# Fitting a minibinder to the surface of TusB

The binder covers a surface of TusB, a sulfurtransferase complex subunit, that is part strand and part helix. The strand, near the target's C-terminus, offers backbone groups for hydrogen bonding. Beside it, helices present a mixture of hydrophobic and acidic side chains.

Target sequence: MLHILNKAPHSDAAQQMLQAASGDDVLLLIEEAVQAALYPNWDGWHSGVSSIFLLAEDLSARGLHQVAVTNGLPMVEMDEFIVLTEQNEQIVTWY

Starting binder, 65 residues: QKKIEEYKKNKKVRIKKAKEANAKKLFRLIRKMKNKKLKRIYAIRFLFADDEEAKKMIKEVEKLL

A model of the two together, with the target as the first chain:
Amino acid sequence: MLHILNKAPHSDAAQQMLQAASGDDVLLLIEEAVQAALYPNWDGWHSGVSSIFLLAEDLSARGLHQVAVTNGLPMVEMDEFIVLTEQNEQIVTWY
Amino acid sequence: QKKIEEYKKNKKVRIKKAKEANAKKLFRLIRKMKNKKLKRIYAIRFLFADDEEAKKMIKEVEKLL
Repeated sequence: MLHILNKAPHSDAAQQMLQAASGDDVLLLIEEAVQAALYPNWDGWHSGVSSIFLLAEDLSARGLHQVAVTNGLPMVEMDEFIVLTEQNEQIVTWY
Repeated sequence: QKKIEEYKKNKKVRIKKAKEANAKKLFRLIRKMKNKKLKRIYAIRFLFADDEEAKKMIKEVEKLL
């Protein structure tokens, strides 16, 4: 299951996503959710999900690309985002 | 999954099944798009699209390719 979040890491949408996510799930952070790169203690980093990806263009738009690179955070480009949506049977968007 | 169904009632969650035939065709078409801004627009729009909207999007993307 793919979870997509477009709200900031401290938002209600983010908390609801983390309550619903399980170990086999994948998280994709887009738009304001890429701010998670600034918060190493964000609960999502320890949610136990299979993978967490940040959309690289949204990091760049917010000046966070280098922060993500320095901290070794996984990034995806738009083509990889589309592949993730194809590879998951169910897509849940939290907004 | 019971939690996801509960949140679905609040309209702040959209659930989509990627295995539907229109979804598969639309993903393939969106991947072929060369304009990055349009590719993002259609990829994000798809997240909220029902099956009828997905059919419309297929026709739109085909004209843009």

The binder's short strand and its flanking loops run along target residues Glu89 to Tyr95. Its second and third helices meet the region around target Phe81 and Ile82, while its first helix reaches target Gln16 and Trp94.

All structures and outcomes described here are computed, not measured. Each round makes a mutation in the parent, meaning the best design so far, and compares the two.

## Round 1: Arg31Lys

Arg31, in the binder's second helix, rests against target Ile82 and forms a salt bridge with Glu86. What happens with lysine here?

Prediction: The mutation is tolerated, and the parent stays. Lysine keeps both contacts, which suggests that either long, positive side chain can serve.

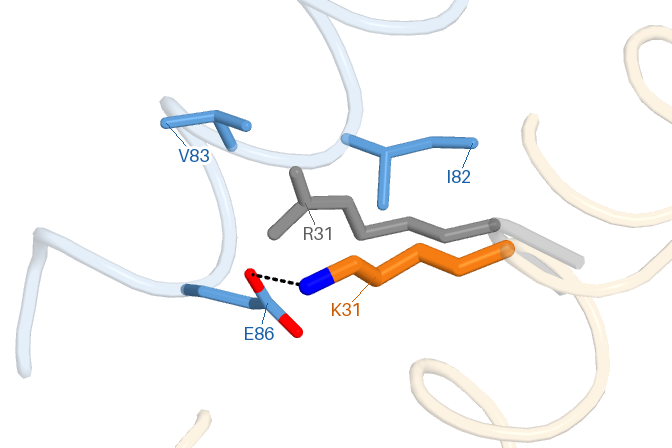
Arg31Lys, with the old side chain gray, the new one orange, and target Ile82, Val83 and Glu86 blue. Throughout, dashed lines are the polar contacts of just the one model drawn; the discussion ignores those that don't recur across predictions.

## Round 2: Lys11Met

Binder loop residue Lys11 makes a backbone hydrogen bond to target Tyr95. How does uncharged methionine compare?

Prediction: It ranks about the same and is not kept. Met11 lies against target Gln16 and Trp94, but the hydrogen bond goes, as does binder Ile4's contact with target Val92. These changes may cancel.

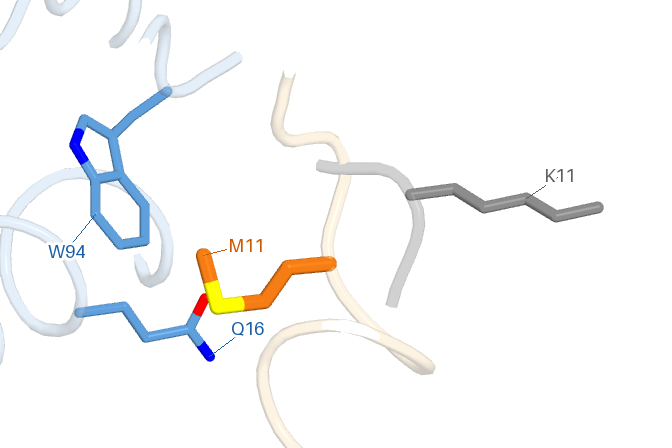
Lys11Met beside target Gln16 and Trp94.

## Round 3: Arg40Ile

From the binder's third helix, Arg40 forms salt bridges with target Glu31, Glu57 and Asp58 and leans on Glu57 and Met78. What does a branched hydrocarbon do here?

Prediction: The variant ranks far worse and is set aside. It cannot be placed reliably on the target, probably because isoleucine leaves the acidic cluster without a positive partner.

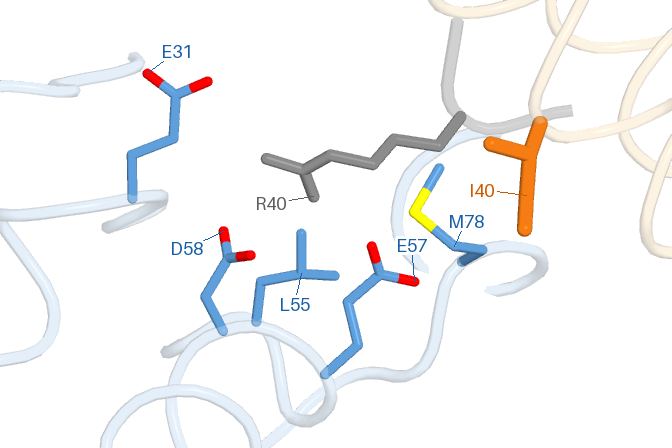
Arg40Ile with target Glu31, Glu57, Asp58 and Met78.

## Round 4: Arg40Leu

Leucine generally suits a helix better than isoleucine. How does it fare in place of binder Arg40, facing the same acidic cluster?

Prediction: The predicted loss is again large, and Arg40 stays. No dependable binding arrangement emerges. Together, the two mutations point to charge and reach, more than helix preference, as what matters here.

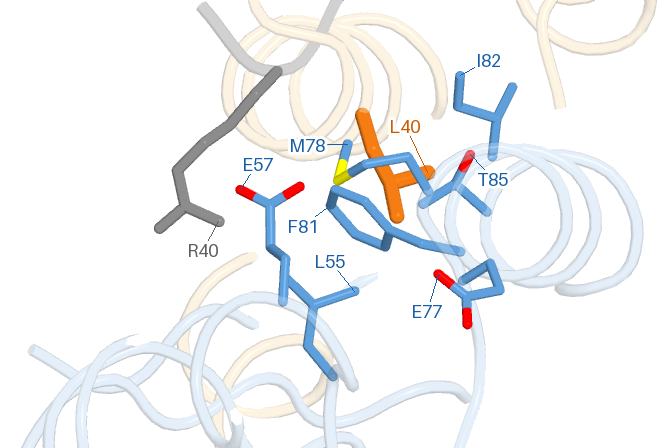
Arg40Leu with target Leu55, Glu57, Met78 and Phe81.

## Round 5: Ile15Glu

Ile15, on the binder's strand, sits against target Gln90 and Val92. What follows when it becomes glutamate?

Prediction: The mutation is predicted to diminish binding and is dropped. The binder's placement becomes uncertain. A charged group is probably a poor neighbour for valine, and glutamate also favors strands less than isoleucine does.

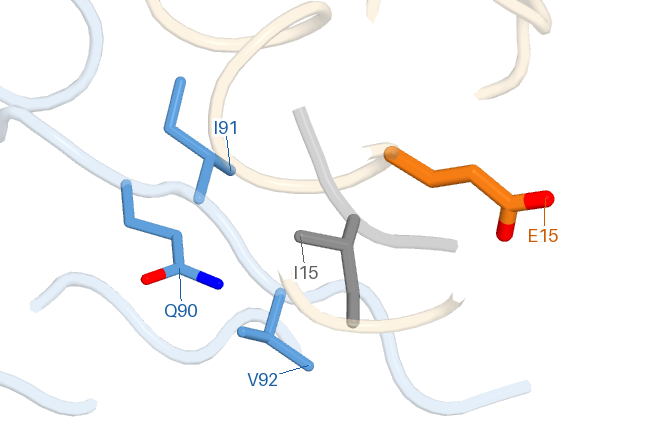
Ile15Glu near target Gln90, Ile91 and Val92.

## Round 6: Arg14Gly

Arg14, also on the binder's strand, pairs its backbone with that of target Thr93. What is the effect of removing its side chain?

Prediction: The modelled interface deteriorates, so arginine remains. The variant has no well-defined position on the target. Glycine has the same backbone groups, but its flexibility may make the strand harder to hold in shape.

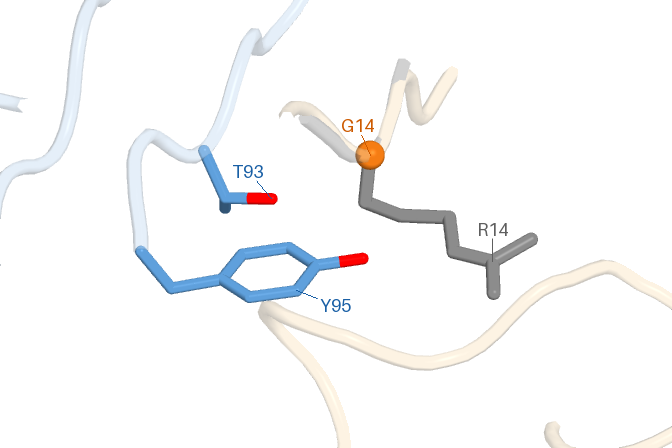
Arg14Gly with target Thr93 and Tyr95.

## Round 7: Lys11Tyr

The binder's Lys11 meets target Tyr95 through a backbone hydrogen bond. How does an aromatic ring fare in this loop?

Prediction: The ranking hardly moves, and the parent stands. Tyr11 touches target Gln16 instead, while binder Tyr7 loses its contact with Gln16 and its hydrogen bond to target Gln19. One tyrosine seems largely to substitute for the other.

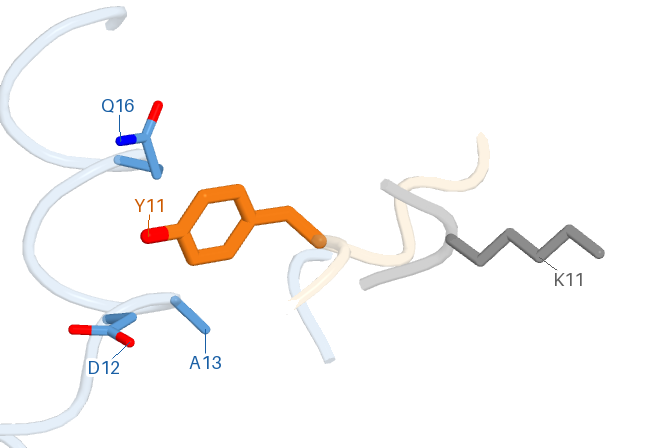
Lys11Tyr near target Asp12, Ala13 and Gln16.

## Round 8: Ile4Val

Ile4, in the binder's first helix, contacts target Met1 and Val92. What comes of shortening it by one carbon?

Prediction: Valine is tolerated but not adopted. It retains Val92 and lets go of Met1, and binder Lys19 loses its salt bridge to target Glu89. Neither lost contact appears decisive.

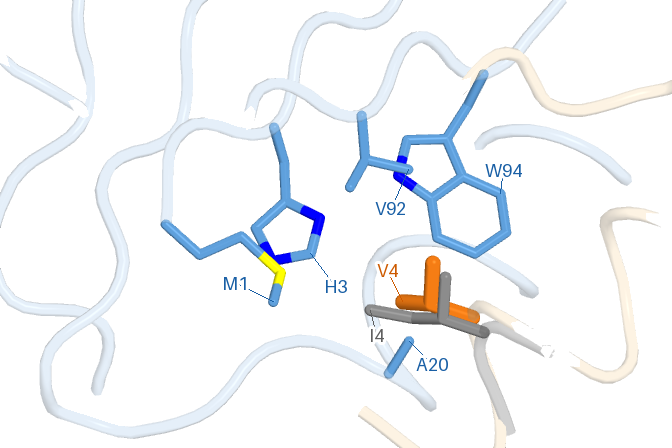
Ile4Val with target Met1, Val92 and Trp94.

## Round 9: Phe27Arg

Phe27, in the binder's second helix, lies over target Thr85 and Glu86. What happens when arginine replaces the ring?

Prediction: The mutation is predicted to boost binding greatly, and this design becomes the parent. Arg27 contacts target Ile82 as well as Thr85 and Glu86. Binder Ala43 now touches Ile82 too, and binder Phe46 reaches Thr85. Meanwhile, binder Lys19 leaves target Glu89, and binder Arg31 loses its salt bridge to Glu86.

A long side chain with a positive tip plausibly suits this partly hydrophobic, partly acidic patch, although Arg27 forms no salt bridge in the model.

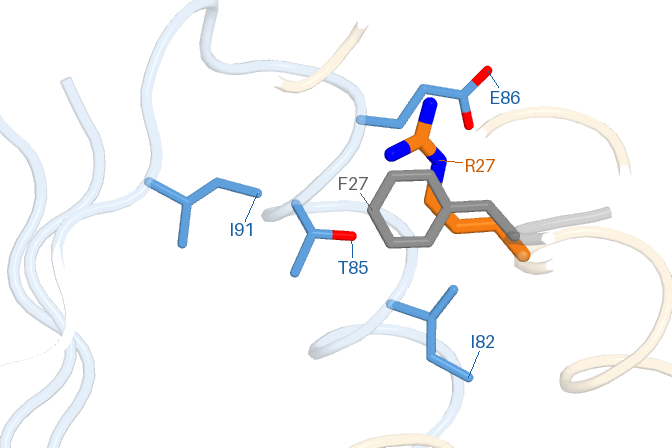
Phe27Arg with target Ile82, Thr85, Glu86 and Ile91.

## Round 10: Ile15Ala

In the new parent, binder Ile15 rests on target Val92. How does a smaller nonpolar residue compare?

Prediction: Alanine ranks far worse and is discarded. As with glutamate, the binder cannot be positioned with confidence. Both results suggest a need for a bulky, strand-favoring hydrophobic residue, since being uncharged is not enough.

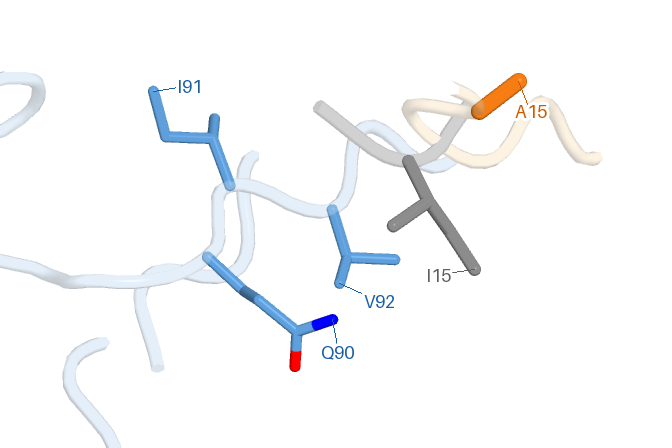
Ile15Ala near target Gln90, Ile91 and Val92.

## Round 11: Lys12His

Binder loop residue Lys12 shares a backbone hydrogen bond with target Tyr95. What does histidine change?

Prediction: Predicted binding is essentially unchanged, so lysine stays. His12 keeps the backbone pairing, adds a hydrogen bond to the Tyr95 backbone and nestles against that residue. Extra contacts need not mean a better design.

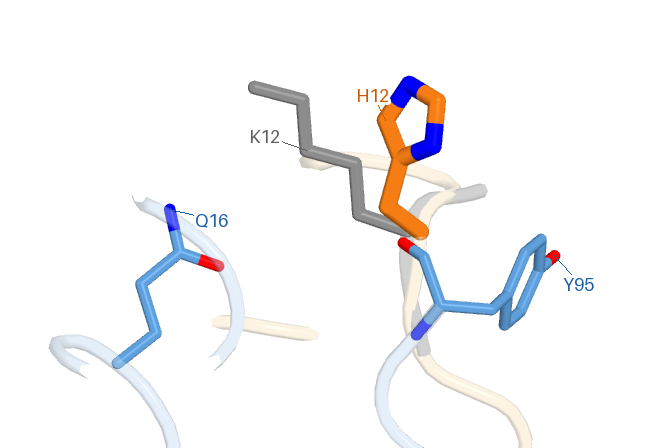
Lys12His with target Gln16 and Tyr95.

## Round 12: Ala18Gln

Ala18, in the loop after the binder's strand, touches target Glu89 and pairs with its backbone. How does a longer, polar side chain fare?

Prediction: The result is a predicted loss, and alanine is retained. Gln18 preserves both interactions, touches target Asn88 and hydrogen bonds to the backbone of target Thr85. These contacts do not explain the decline.

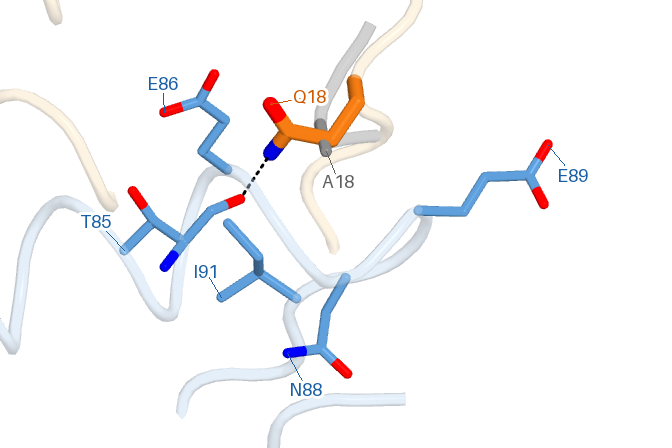
Ala18Gln among target Thr85, Asn88 and Glu89.

## Round 13: Lys16Trp

Just past the binder's strand, Lys16 pairs backbone to backbone with target Ile91. What does tryptophan do here?

Prediction: The modelled interface deteriorates sharply, and the parent is kept. Trp16 holds the pairing and leans on Ile91. Binder Ile15 regains target Gln90, and binder Lys19 and Arg31 recover their salt bridges, but binder Arg40 loses its bridge to target Glu31. The large ring may shift the binder at a cost to the acidic site.

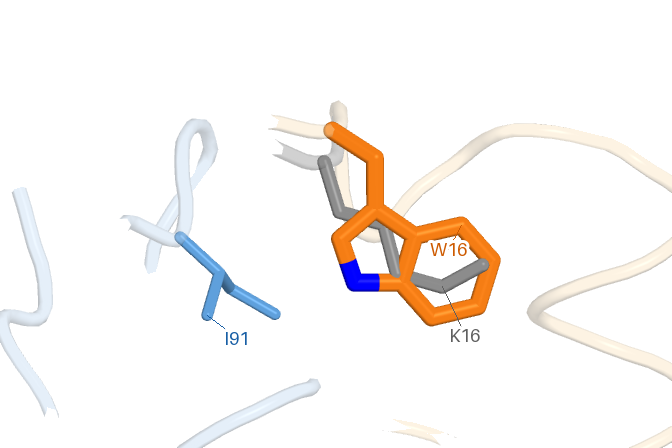
Lys16Trp beside target Ile91.

## Round 14: Ile44Arg

Ile44 lies one helical turn from Arg40 in the binder and contacts target Phe81. What results from placing another arginine near the acidic cluster?

Prediction: It is predicted to be severely damaging and is not carried forward. Arg44 bridges to target Glu31, Glu57 and Asp58, while Arg40 loses Glu31 and Asp58. The Phe81 contact disappears, as does that of binder Ile30 with target Ile82.

Binder Arg31 regains target Glu86 and binder Leu47 adds a backbone hydrogen bond to target Thr93, but these do not compensate. The two arginines probably compete for the same partners while hydrophobic packing is sacrificed.

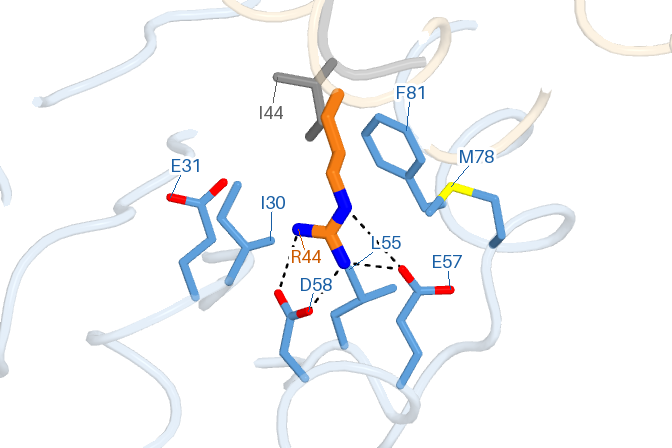
Ile44Arg with target Glu31, Glu57, Asp58 and Phe81.

## Round 15: Lys16Phe

Binder Lys16 meets target Ile91 through its backbone. What does phenylalanine do in this position?

Prediction: The modelled interface improves, and this variant becomes the parent. Phe16 keeps the backbone bond and settles against Ile91, while binder Arg27 gains hydrogen bonds to the side chain and backbone of target Thr85. Binder Ile15 and Ala18 lose their contacts with target Val92 and Glu89, respectively.

Tryptophan also touches Ile91, so that contact alone cannot explain the gain. The smaller ring may fit without disturbing binder Arg40, whose salt bridges all survive.

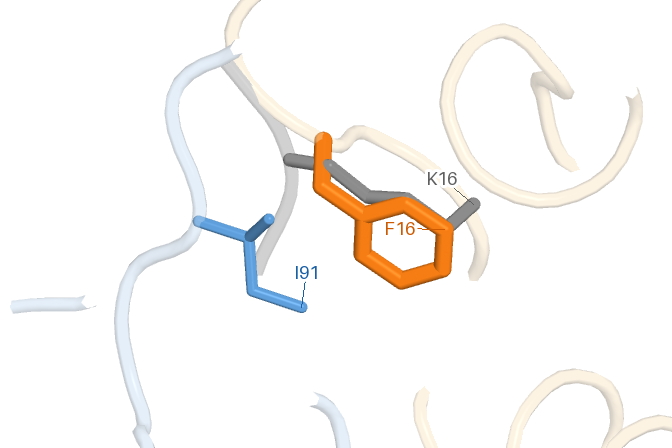
Lys16Phe beside target Ile91.

## Round 16: Lys37Glu

Lys37, in the binder's third helix, has no consistent contact with the target. What follows from reversing its charge?

Prediction: The variant ranks level with the parent, which stays. Glu37 likewise finds no lasting partner, though binder Arg27 adds packing against target Thr85. This position is probably too far from the target for its charge to matter much.

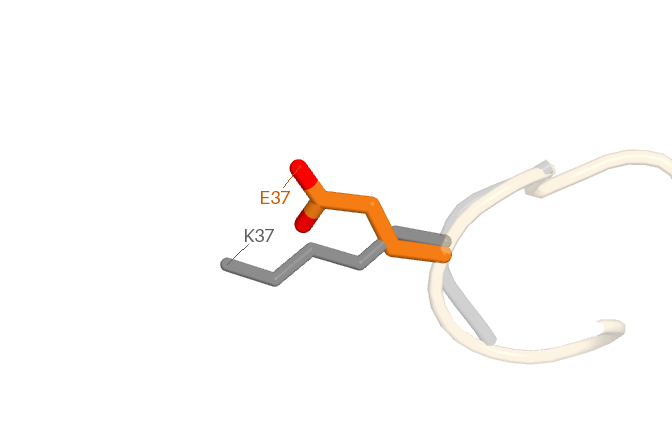
Lys37Glu, with no target residue close enough to be drawn.

## Round 17: Lys3Tyr

Lys3, in a loop at the binder's N-terminus, does not engage the target steadily. How does tyrosine compare?

Prediction: There is no clear predicted gain or loss, and lysine remains. Tyr3 reaches target Ala20, binder Ile4 touches target Met1 and Trp94, and binder Tyr7 also meets Trp94. Added packing at this edge appears to count for little.

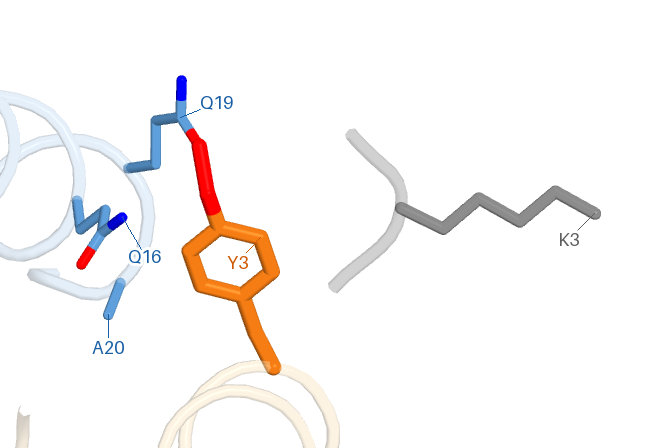
Lys3Tyr near target Gln16, Gln19 and Ala20.

## Round 18: Lys11Gly

In the current parent, binder Lys11 only grazes target Gln16. What happens when its side chain is removed?

Prediction: Glycine is tolerated, leaving the parent in place. Gly11 makes a backbone hydrogen bond to target Tyr95, binder Lys3 bonds to the backbone of target Gln19, and binder Ile4 contacts target Met1 and Val92. With methionine and tyrosine also neutral, the side chain here seems unimportant.

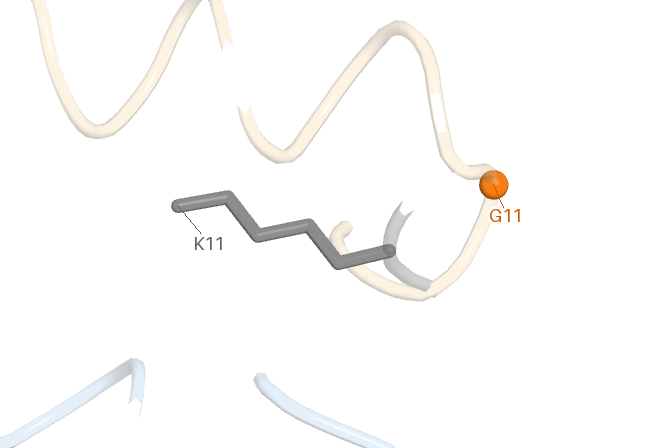
Lys11Gly, with no target residue close enough to be drawn.

## The design with Lys16Phe/Phe27Arg

The best design overall carries Lys16Phe/Phe27Arg. It ranks far better than the starting binder, and its interface is predicted with confidence.

Final sequence: QKKIEEYKKNKKVRIFKAKEANAKKLRRLIRKMKNKKLKRIYAIRFLFADDEEAKKMIKEVEKLL

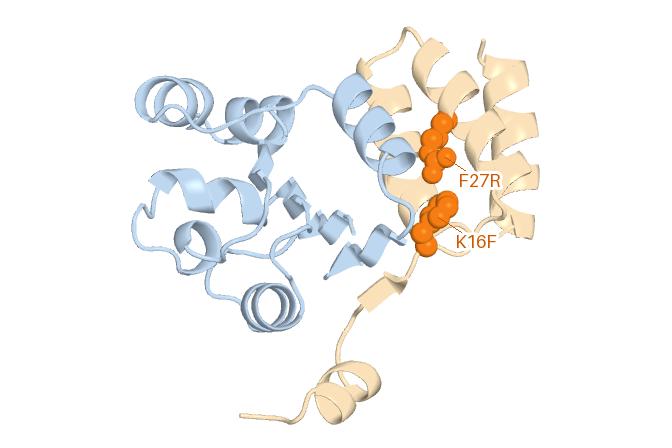
The whole final complex, with the target pale blue, the binder pale orange and the Lys16Phe/Phe27Arg side chains as orange spheres.

## What TusB wants from a binder

Along the target's strand, the predictions favor backbone pairing of binder residues 12, 14 and 16 with target Tyr95, Thr93 and Ile91. They prefer phenylalanine at binder position 16 and isoleucine at 15. Ile15 may serve partly by shaping the strand, since its direct contact is absent from the final model.

On the helical side, they favor arginine at binder position 40, facing target Glu31, Glu57 and Asp58, and at 27, lying across target Ile82, Thr85 and Glu86. Between these sites, binder Ala43, Ile44 and Leu47 provide hydrophobic cover for target Phe81, although only Ile44 is probed by mutation. Binder positions 3, 4, 11, 12, 31 and 37 accept the substitutions tried with little predicted effect.

The binder changes that the predictions disfavor are hydrophobic replacements for Arg40, a competing arginine at 44, glycine at 14, alanine or glutamate at 15, tryptophan at 16 and glutamine at 18. Several of these create new contacts, so judge each added contact together with what happens to the rest of the interface.